The starting design was a helical minibinder of 92 residues, set against the N-terminal helix of 4-hydroxybenzoyl-CoA thioesterase. All structures and outcomes described here were computed, and none was tested experimentally.

Target sequence: MHLLLRTLLLLFTSSRRPPLSIWDTSSLPLRVLPTDIDIAMHVNNGMYFSLMDLGRFDLMARSGTWKKMRRQGWSPVAAGETIAFRKSLQLWQRYTIESRIIGLDTKAIYFEQRMVVDGEIYARAHIATRLVSKGKPVSQEEIFREFGEPPAGLELPDWIHEWRETNALPGARRPAPHLWH

Starting binder: SEEERDKKDSKLADKAIDKIKKILRKLLKEGGPIVAQFGGGNEEAGKEKIKAVIAQLKEIKKNPKQKKALLAQLLAELAEAEEILKEEEAKQ

Backbone model:
């Protein structure tokens, strides 16, 4: 519940912030709240992904992308996420979530997101996001038509392809057996 | 007095809960990609999550301890939002 309420407030706050291009880096200042921490008084590792959702919401809101997706009937779906931790965020600590699209392929849009405190990265994540319309993938051509062409020189790092190939799961309509070998 | 502050806070929490429920009902009516995001890309799943939150807010409104906790959370989130907007104005 509290993340939904925090997201609603963020959408209001984002509308008062300067507009962005979808290709820009969003910087969202935040503070660690009591509802973000576990019994160890640090941000729970799973909560990092939920907090990073706020960063992408800010970028999507300020770029006018939610309106474009609404008009087209598009929905975002997380297809894969990876995170590296360096330092723990603590209760009441101010930090920034930086969010940007680092590239696309035919399967997904890839975000890099960073939690930054005083010029240092505390955590860094990569999120693969697919756009779907009525359960079908939205093509890269359609994405470029609505969002505009990516800036020149926006190339997906090679390691992203290896990560996705190594960690991809079968589509929901295919078998995905759970047996260990 | 402490009793007068508690009564004022309870009324403020009631107003906040009612406003949040109104916003959530508007989201249910409109649907769209933000609602779908709450459901992992599925709009109907997102609507079900929003309906669940509305039901939770109705129960919280009946419970003075839970209502006080929710108000404290909302005030902290509003203070964060005000800091964001003040920082944006200072940059301009």
């Amino acid at each position: 519940m509290h993340l939904l309420l925090r997201t609603l407030l963020l959408l209001f706050t984002s509308s008062r912030r300067p507009p962005l291009s979808i290709w820009d880096t969003s910087s969202l200042p935040l503070r660690v709240l009591p509802t973000d921490i576990d019994i160890a008084m640090h941000v729970n590792n799973g909560m990092y992904f939920s907090l990073m959702d706020l960063g992408r919401f800010d970028l999507m809101a300020r770029s006018g992308t939610w309106k474009k997706m609404r008009r087209q009937g598009w929905s975002p779906v997380a297809a894969g996420e990876t995170i590296a931790f360096r330092k723990s965020l603590q209760l009441w600590q101010r930090y920034t979530i930086e969010s940007r699209i680092i590239g696309l392929d035919t399967k997904a849009i890839y975000f890099e997101q960073r939690m930054v405190v005083d010029g240092e990265i505390y955590a860094r994540a990569h999120i693969a996001t697919r756009l779907v319309s009525k359960g079908k993938p939205v093509s890269q051509e359609e994405i470029f038509r609505e969002f505009g062409e990516p800036p020149a020189g926006l190339e997906l790092p090679d390691w992203i392809h290896e990560w996705r190939e190594t960690n991809a799961l079968p589509g929901a309509r295919r078998p995905a057996p759970h047996l260990w070998h | 007095s402490e009793e007068e502050r508690d009564k004022k806070d309870s009324k403020l929490a009631d107003k906040a809960i009612d406003k949040i429920k109104k916003i959530l009902r508007k989201l249910l009516k409109e649907g769209g990609p933000i609602v779908a995001q709450f459901g992992g890309g599925n709009e109907e799943a997102g609507k079900e999550k929003i309906k669940a939150v509305i039901a939770q807010l109705k129960e919280i409104k009946k419970n003075p301890k839970q209502k006080k906790a929710l108000l404290a959370q909302l005030l902290a989130e509003l203070a964060e939002a005000e800091e964001i907007l003040k920082e944006e104005e200072a940059k301009q």

The binder's second helix lay on a hydrophobic patch around target Leu11, Phe57 and Trp66. Its fourth ran past target Leu9 and Thr13, pairing glutamates with Arg17, Arg31 and Arg94. The first and third helices covered target Met1, Leu4, Leu5 and Leu8.

## Glu30Asp + Ile34Tyr + Leu74Ala

Binder Glu30 made a backbone hydrogen bond to target Arg70, Ile34 rested on target Leu11 and Trp66, and Leu74 grazed target Leu5. The variant was predicted to be strongly detrimental. It had no reliable pose, so the cause remained unclear.

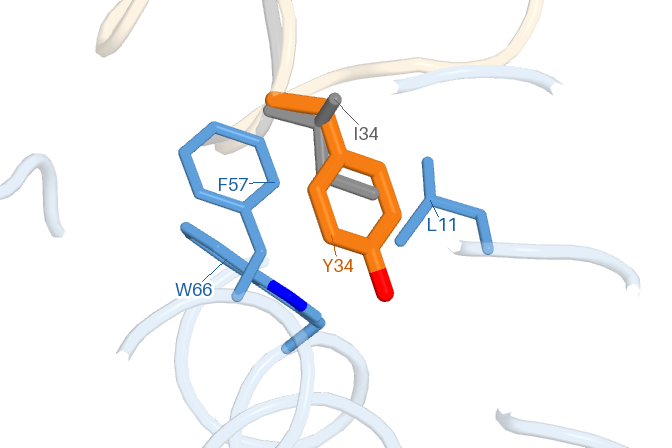
Ile34Tyr, with the old side chain gray, the new one orange, and target Leu11, Phe57 and Trp66 blue. Each close-up shows one of several predicted models, with close polar atoms joined by dashes; a bond that most other predictions lack is treated as absent in the text.

## Ile34Gln + Gln73Val + Ile84Leu

Ile34 changed along with Gln73, which touched target Thr35, and Ile84, which met target Thr13, Arg17 and Pro29. Prediction placed the variant far below the incumbent, still the starting design. No dependable pose emerged; polar glutamine on the hydrophobic patch was one possible cause.

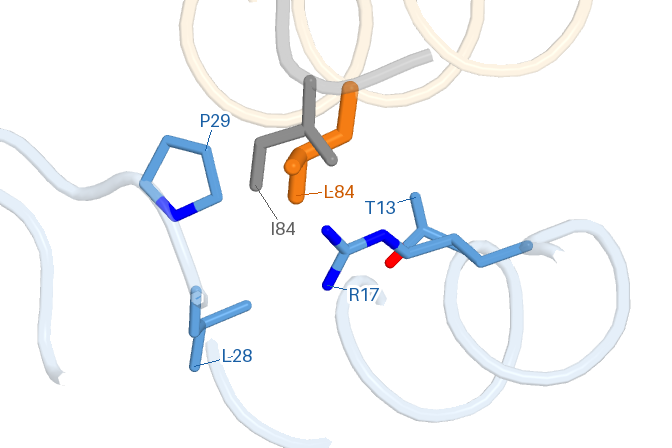
Ile84Leu beside target Thr13, Arg17, Leu28 and Pro29.

## Asp6Ala

Binder Asp6, in the first helix, had no lasting target contact. The change had a neutral influence on predicted binding. Alanine made no steady contact either.

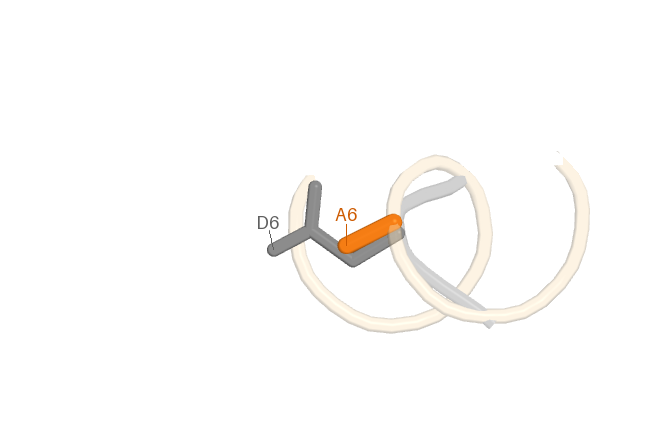
Asp6Ala, with no target residue near enough to draw.

## Gln37Trp

Gln37, in the binder's second helix, lay against target Phe57, Trp66 and Pro76. The change was predicted to stabilize binding, and the variant became the incumbent. Tryptophan kept those partners and added target Asp53, Arg56 and Met60, while binder Ile34 reached target Phe57. The broad indole probably filled space that glutamine had left open.

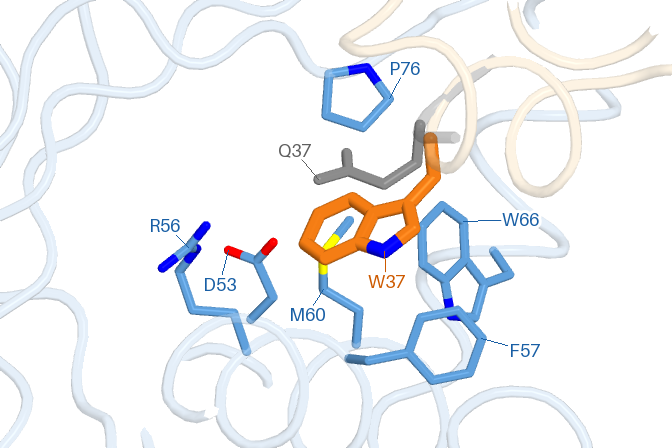
Gln37Trp among target Asp53, Arg56, Phe57, Met60, Trp66 and Pro76.

## Asp9Leu + Lys21Met + Glu77Leu

Binder Asp9 and Lys21 lacked steady contacts, while Glu77, in the fourth helix, touched target Arg6 and hydrogen-bonded to His2. In sum, this was a predicted improvement, and all three changes were carried forward.

Of the new residues, only Leu77 engaged the target, at His2, Leu5 and Arg6. Binder Glu80 also switched its salt bridge from target Arg31 to Arg6. Leucine may have improved nonpolar packing and freed Arg6 for a new partner, but no variant isolated its contribution.

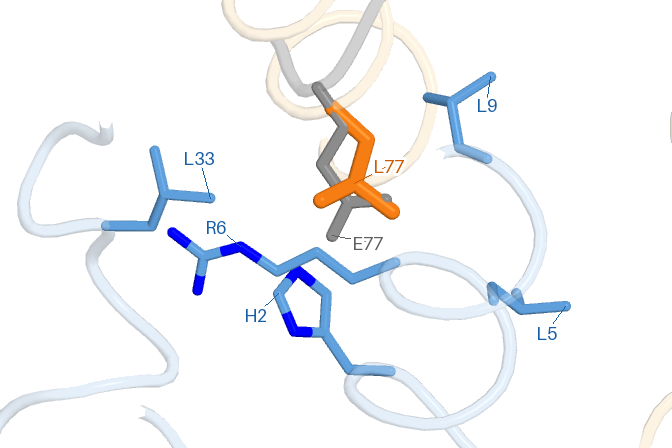
Glu77Leu beside target His2, Leu5 and Arg6.

## Glu87Tyr

Glu87, near the binder's C-terminus, touched target Pro29. The computed verdict was inconsequential. Tyrosine kept that contact and added target Ser27, apparently too peripheral a gain to matter.

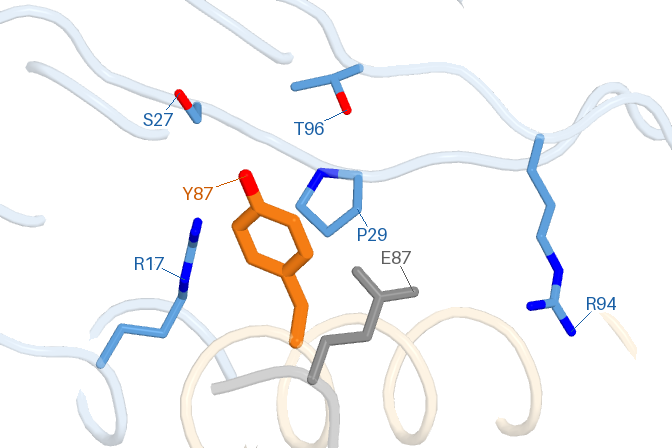
Glu87Tyr near target Ser27, Pro29 and Arg94.

## Leu70Arg

Leu70, in the binder's fourth helix, only brushed target Met1 and Leu5. Modelling put the variant far below the incumbent. Arginine found no steady partner, and binder Glu30, Gly31 and Pro33 lost contacts at target Met69 and Arg70. A charge in this nonpolar setting may have shifted the whole binder.

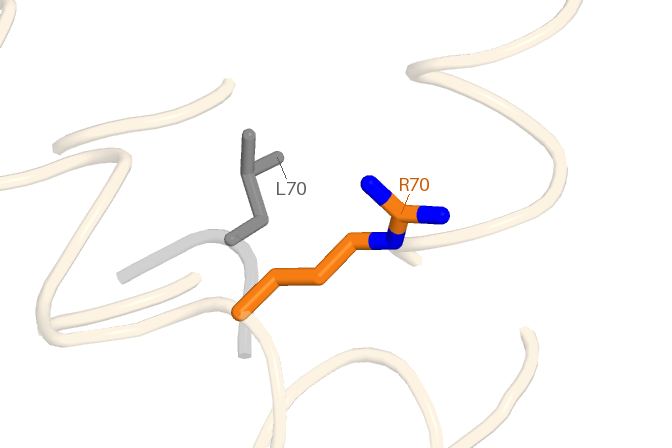
Leu70Arg, with no target residue within drawing range.

## Glu80Pro + Glu87Phe + Glu88Asp

Binder Glu80 paired with target Arg6, touched Leu30 and hydrogen-bonded to the Arg31 backbone. Binder Glu87 met target Pro29, and Glu88 met target Arg17 and Pro18. Together the changes strongly disfavored predicted binding. Phe87 and Asp88 preserved their predecessors' contacts, but Pro80 merely grazed target Leu33. The lost polar bonds and proline's tendency to distort helices were plausible causes.

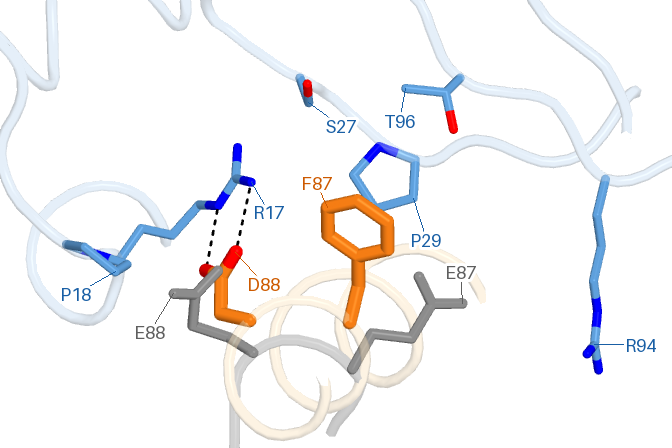
Glu88Asp and Glu87Phe near target Arg17, Pro18, Ser27 and Pro29.

## Ala81His

Ala81, in the binder's fourth helix, sat against target Leu9. The change was computed to be neutral for binding. Histidine retained that contact and hydrogen-bonded to target Thr13, perhaps just repaying the cost of removing water from its ring.

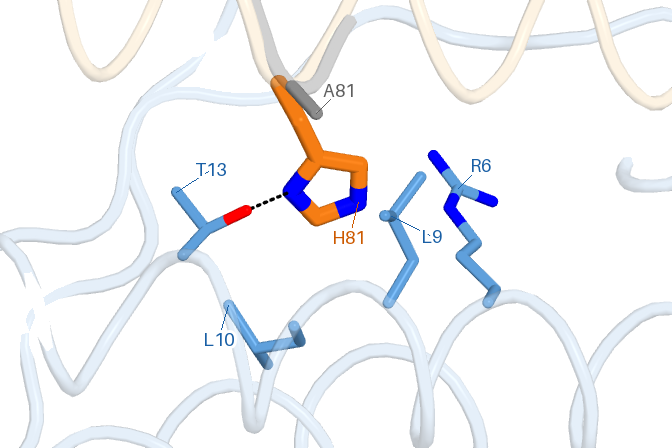
Ala81His beside target Leu9 and Thr13.

## Ile84Gln

Binder Ile84 leaned on target Arg17 and Pro29. Overall, the prediction was a neutral change. Glutamine left Arg17, touched target Leu28 and Pro29, and hydrogen-bonded to Thr13 and the Pro29 backbone. This site seemed to accept polar bonding in place of hydrophobic contact.

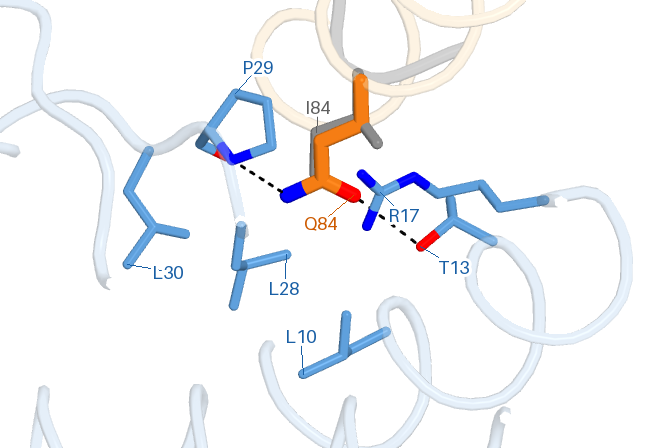
Ile84Gln among target Thr13, Arg17, Leu28 and Pro29.

## Leu24Tyr + Trp37Ile + Leu57Thr

Binder Leu24 skimmed target Leu4 and Leu8, Trp37 covered the patch around target Phe57, and Leu57 touched target Met1. The predicted verdict was severely detrimental. Tyr24 met target Leu4 and Leu5, and Thr57 kept Met1, but Ile37 held only target Phe57 and Trp66. The backbone bonds to target Arg70 also vanished. Losing the indole probably contributed, though it was not tested alone.

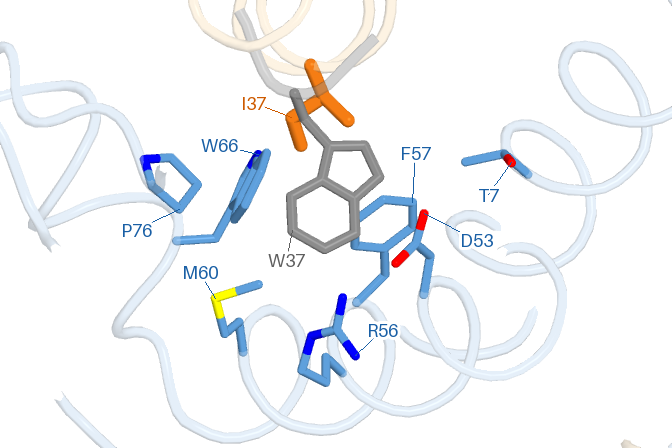
Trp37Ile among target Asp53, Arg56, Phe57, Met60 and Trp66.

## Ile34Phe + Trp37Phe + Leu78Gln

Binder Ile34 and Trp37 shared target Phe57 and Trp66, while Leu78 rested on target Leu9. The calculation ranked the variant far beneath the incumbent. Phe34 now met target Thr7, Leu8 and Phe57, Phe37 kept only target Asp53 and Trp66, and Gln78 scarcely reached Leu9. Hydrophobic packing appeared to suffer in several places at once.

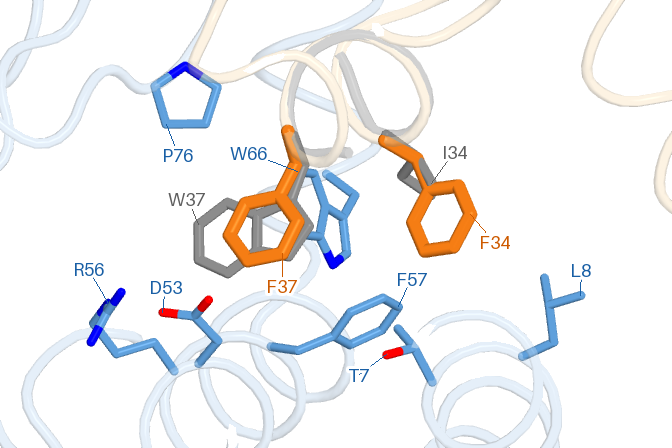
Trp37Phe and Ile34Phe near target Thr7, Leu8, Asp53, Phe57 and Trp66.

## Phe38Trp

Phe38, in the binder's second helix, lay across target Leu4, Thr7 and Leu8. Enlarging it disfavored modelled binding. Tryptophan held the same partners, but neighboring Trp37 lost target Arg56 and Met60, suggesting that the extra bulk had unseated it.

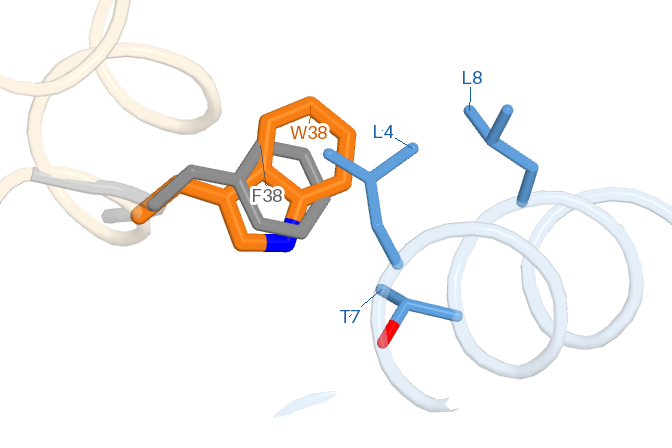
Phe38Trp against target Leu4, Thr7 and Leu8.

## Ile34Phe

Binder Ile34 nestled among target Leu11, Phe57 and Trp66. This single change was predicted to be strongly destabilizing for binding. Phenylalanine gained target Leu4, Thr7 and Leu8 but left Trp66. Despite new contacts elsewhere, binder Gly31 lost target Arg70 and Pro33 lost target Met69. The ring probably fitted only by displacing the second helix.

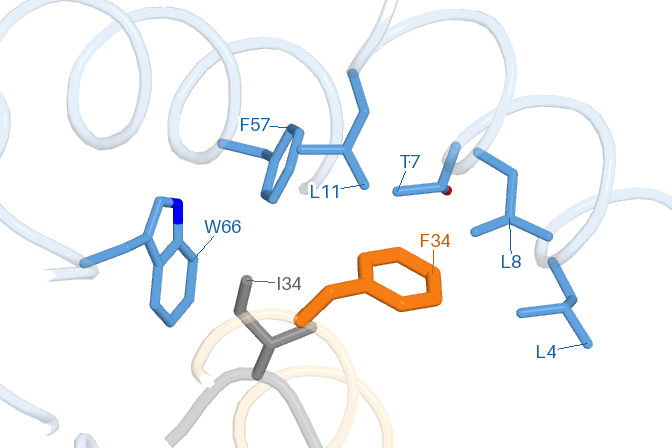
Ile34Phe among target Leu4, Thr7, Leu8, Leu11, Phe57 and Trp66.

## Phe38Val + Glu80Ile + Ile84Phe

Binder Phe38 covered the target's N-terminal helix, Glu80 linked target Arg6 and Arg31, and Ile84 touched target Arg17 and Pro29. The combination was computed to be highly detrimental. No trustworthy pose was available to explain why, although isoleucine could not have reproduced glutamate's polar bonds.

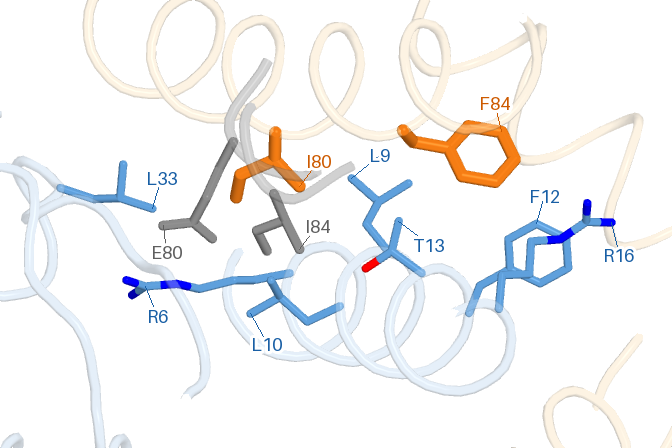
Glu80Ile and Ile84Phe near target Arg6, Leu9, Thr13 and Arg16.

## Ile20His + Leu24Arg + Gln73Val

In the binder's first helix, Ile20 lightly touched target Leu5, and Leu24 brushed target Leu4 and Leu8; Gln73, in the fourth, met target His2. Prediction left the variant far below the incumbent. Its placement was uncertain, but polar groups on a hydrophobic helix face may have upset the fold or the interface.

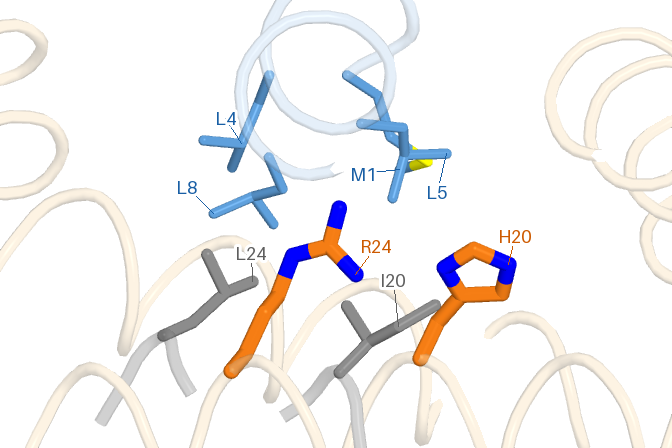
Leu24Arg and Ile20His near target Met1, Leu4, Leu5 and Leu8.

## Glu80Asp

Binder Glu80 spanned target Arg6, Leu30 and the Arg31 backbone. Shortening it amounted to a large predicted setback. Aspartate traded those contacts for a salt bridge with target Arg31, and binder Leu77 lost target Leu5. Because the charge was unchanged, reach was the likely issue.

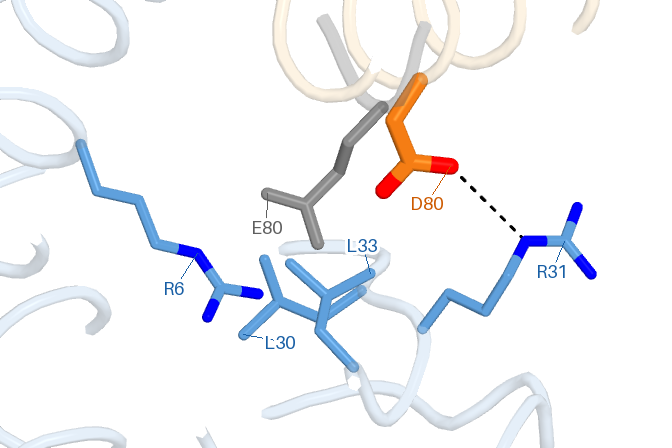
Glu80Asp among target Arg6, Leu30, Arg31 and Leu33.

## The final design

The best design was the starting binder with Asp9Leu + Lys21Met + Gln37Trp + Glu77Leu. It was predicted to be far better than the start, with a confidently modelled interface.

Final binder: SEEERDKKLSKLADKAIDKIMKILRKLLKEGGPIVAWFGGGNEEAGKEKIKAVIAQLKEIKKNPKQKKALLAQLLALLAEAEEILKEEEAKQ

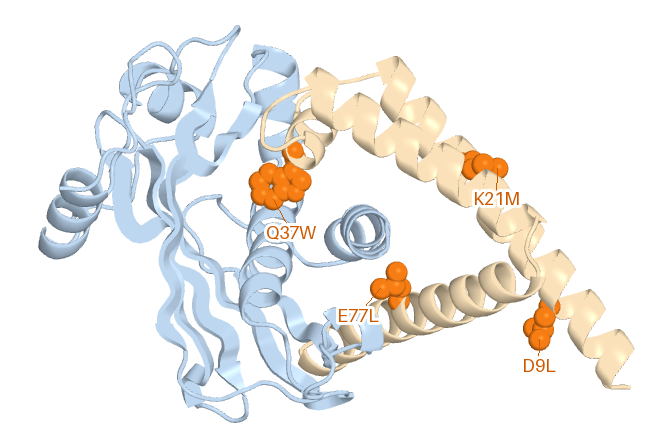
The final complex, with the target pale blue, the binder pale orange and the changed side chains as orange spheres.

On the binder's second helix, the predictions favored closely fitted hydrophobic side chains: tryptophan at 37 for the patch around target Phe57, Met60 and Trp66, flanked by isoleucine at 34 and phenylalanine at 38. Extra bulk at either flank fared worse, even when it added contacts.

On the fourth helix, they favored glutamate at 80, long enough to reach both target Arg6 and the Arg31 backbone. Leucine at 77 also appeared suitable, though it was tested only alongside other changes. Binder positions 81, 84 and 87 tolerated the single changes tried, without gain.

The predictions argued against arginine in place of binder Leu70, despite that leucine's slight target contact. Less certainly, they also argued against polar residues at binder positions 20, 24 and 78, which faced the leucines of the target's N-terminal helix.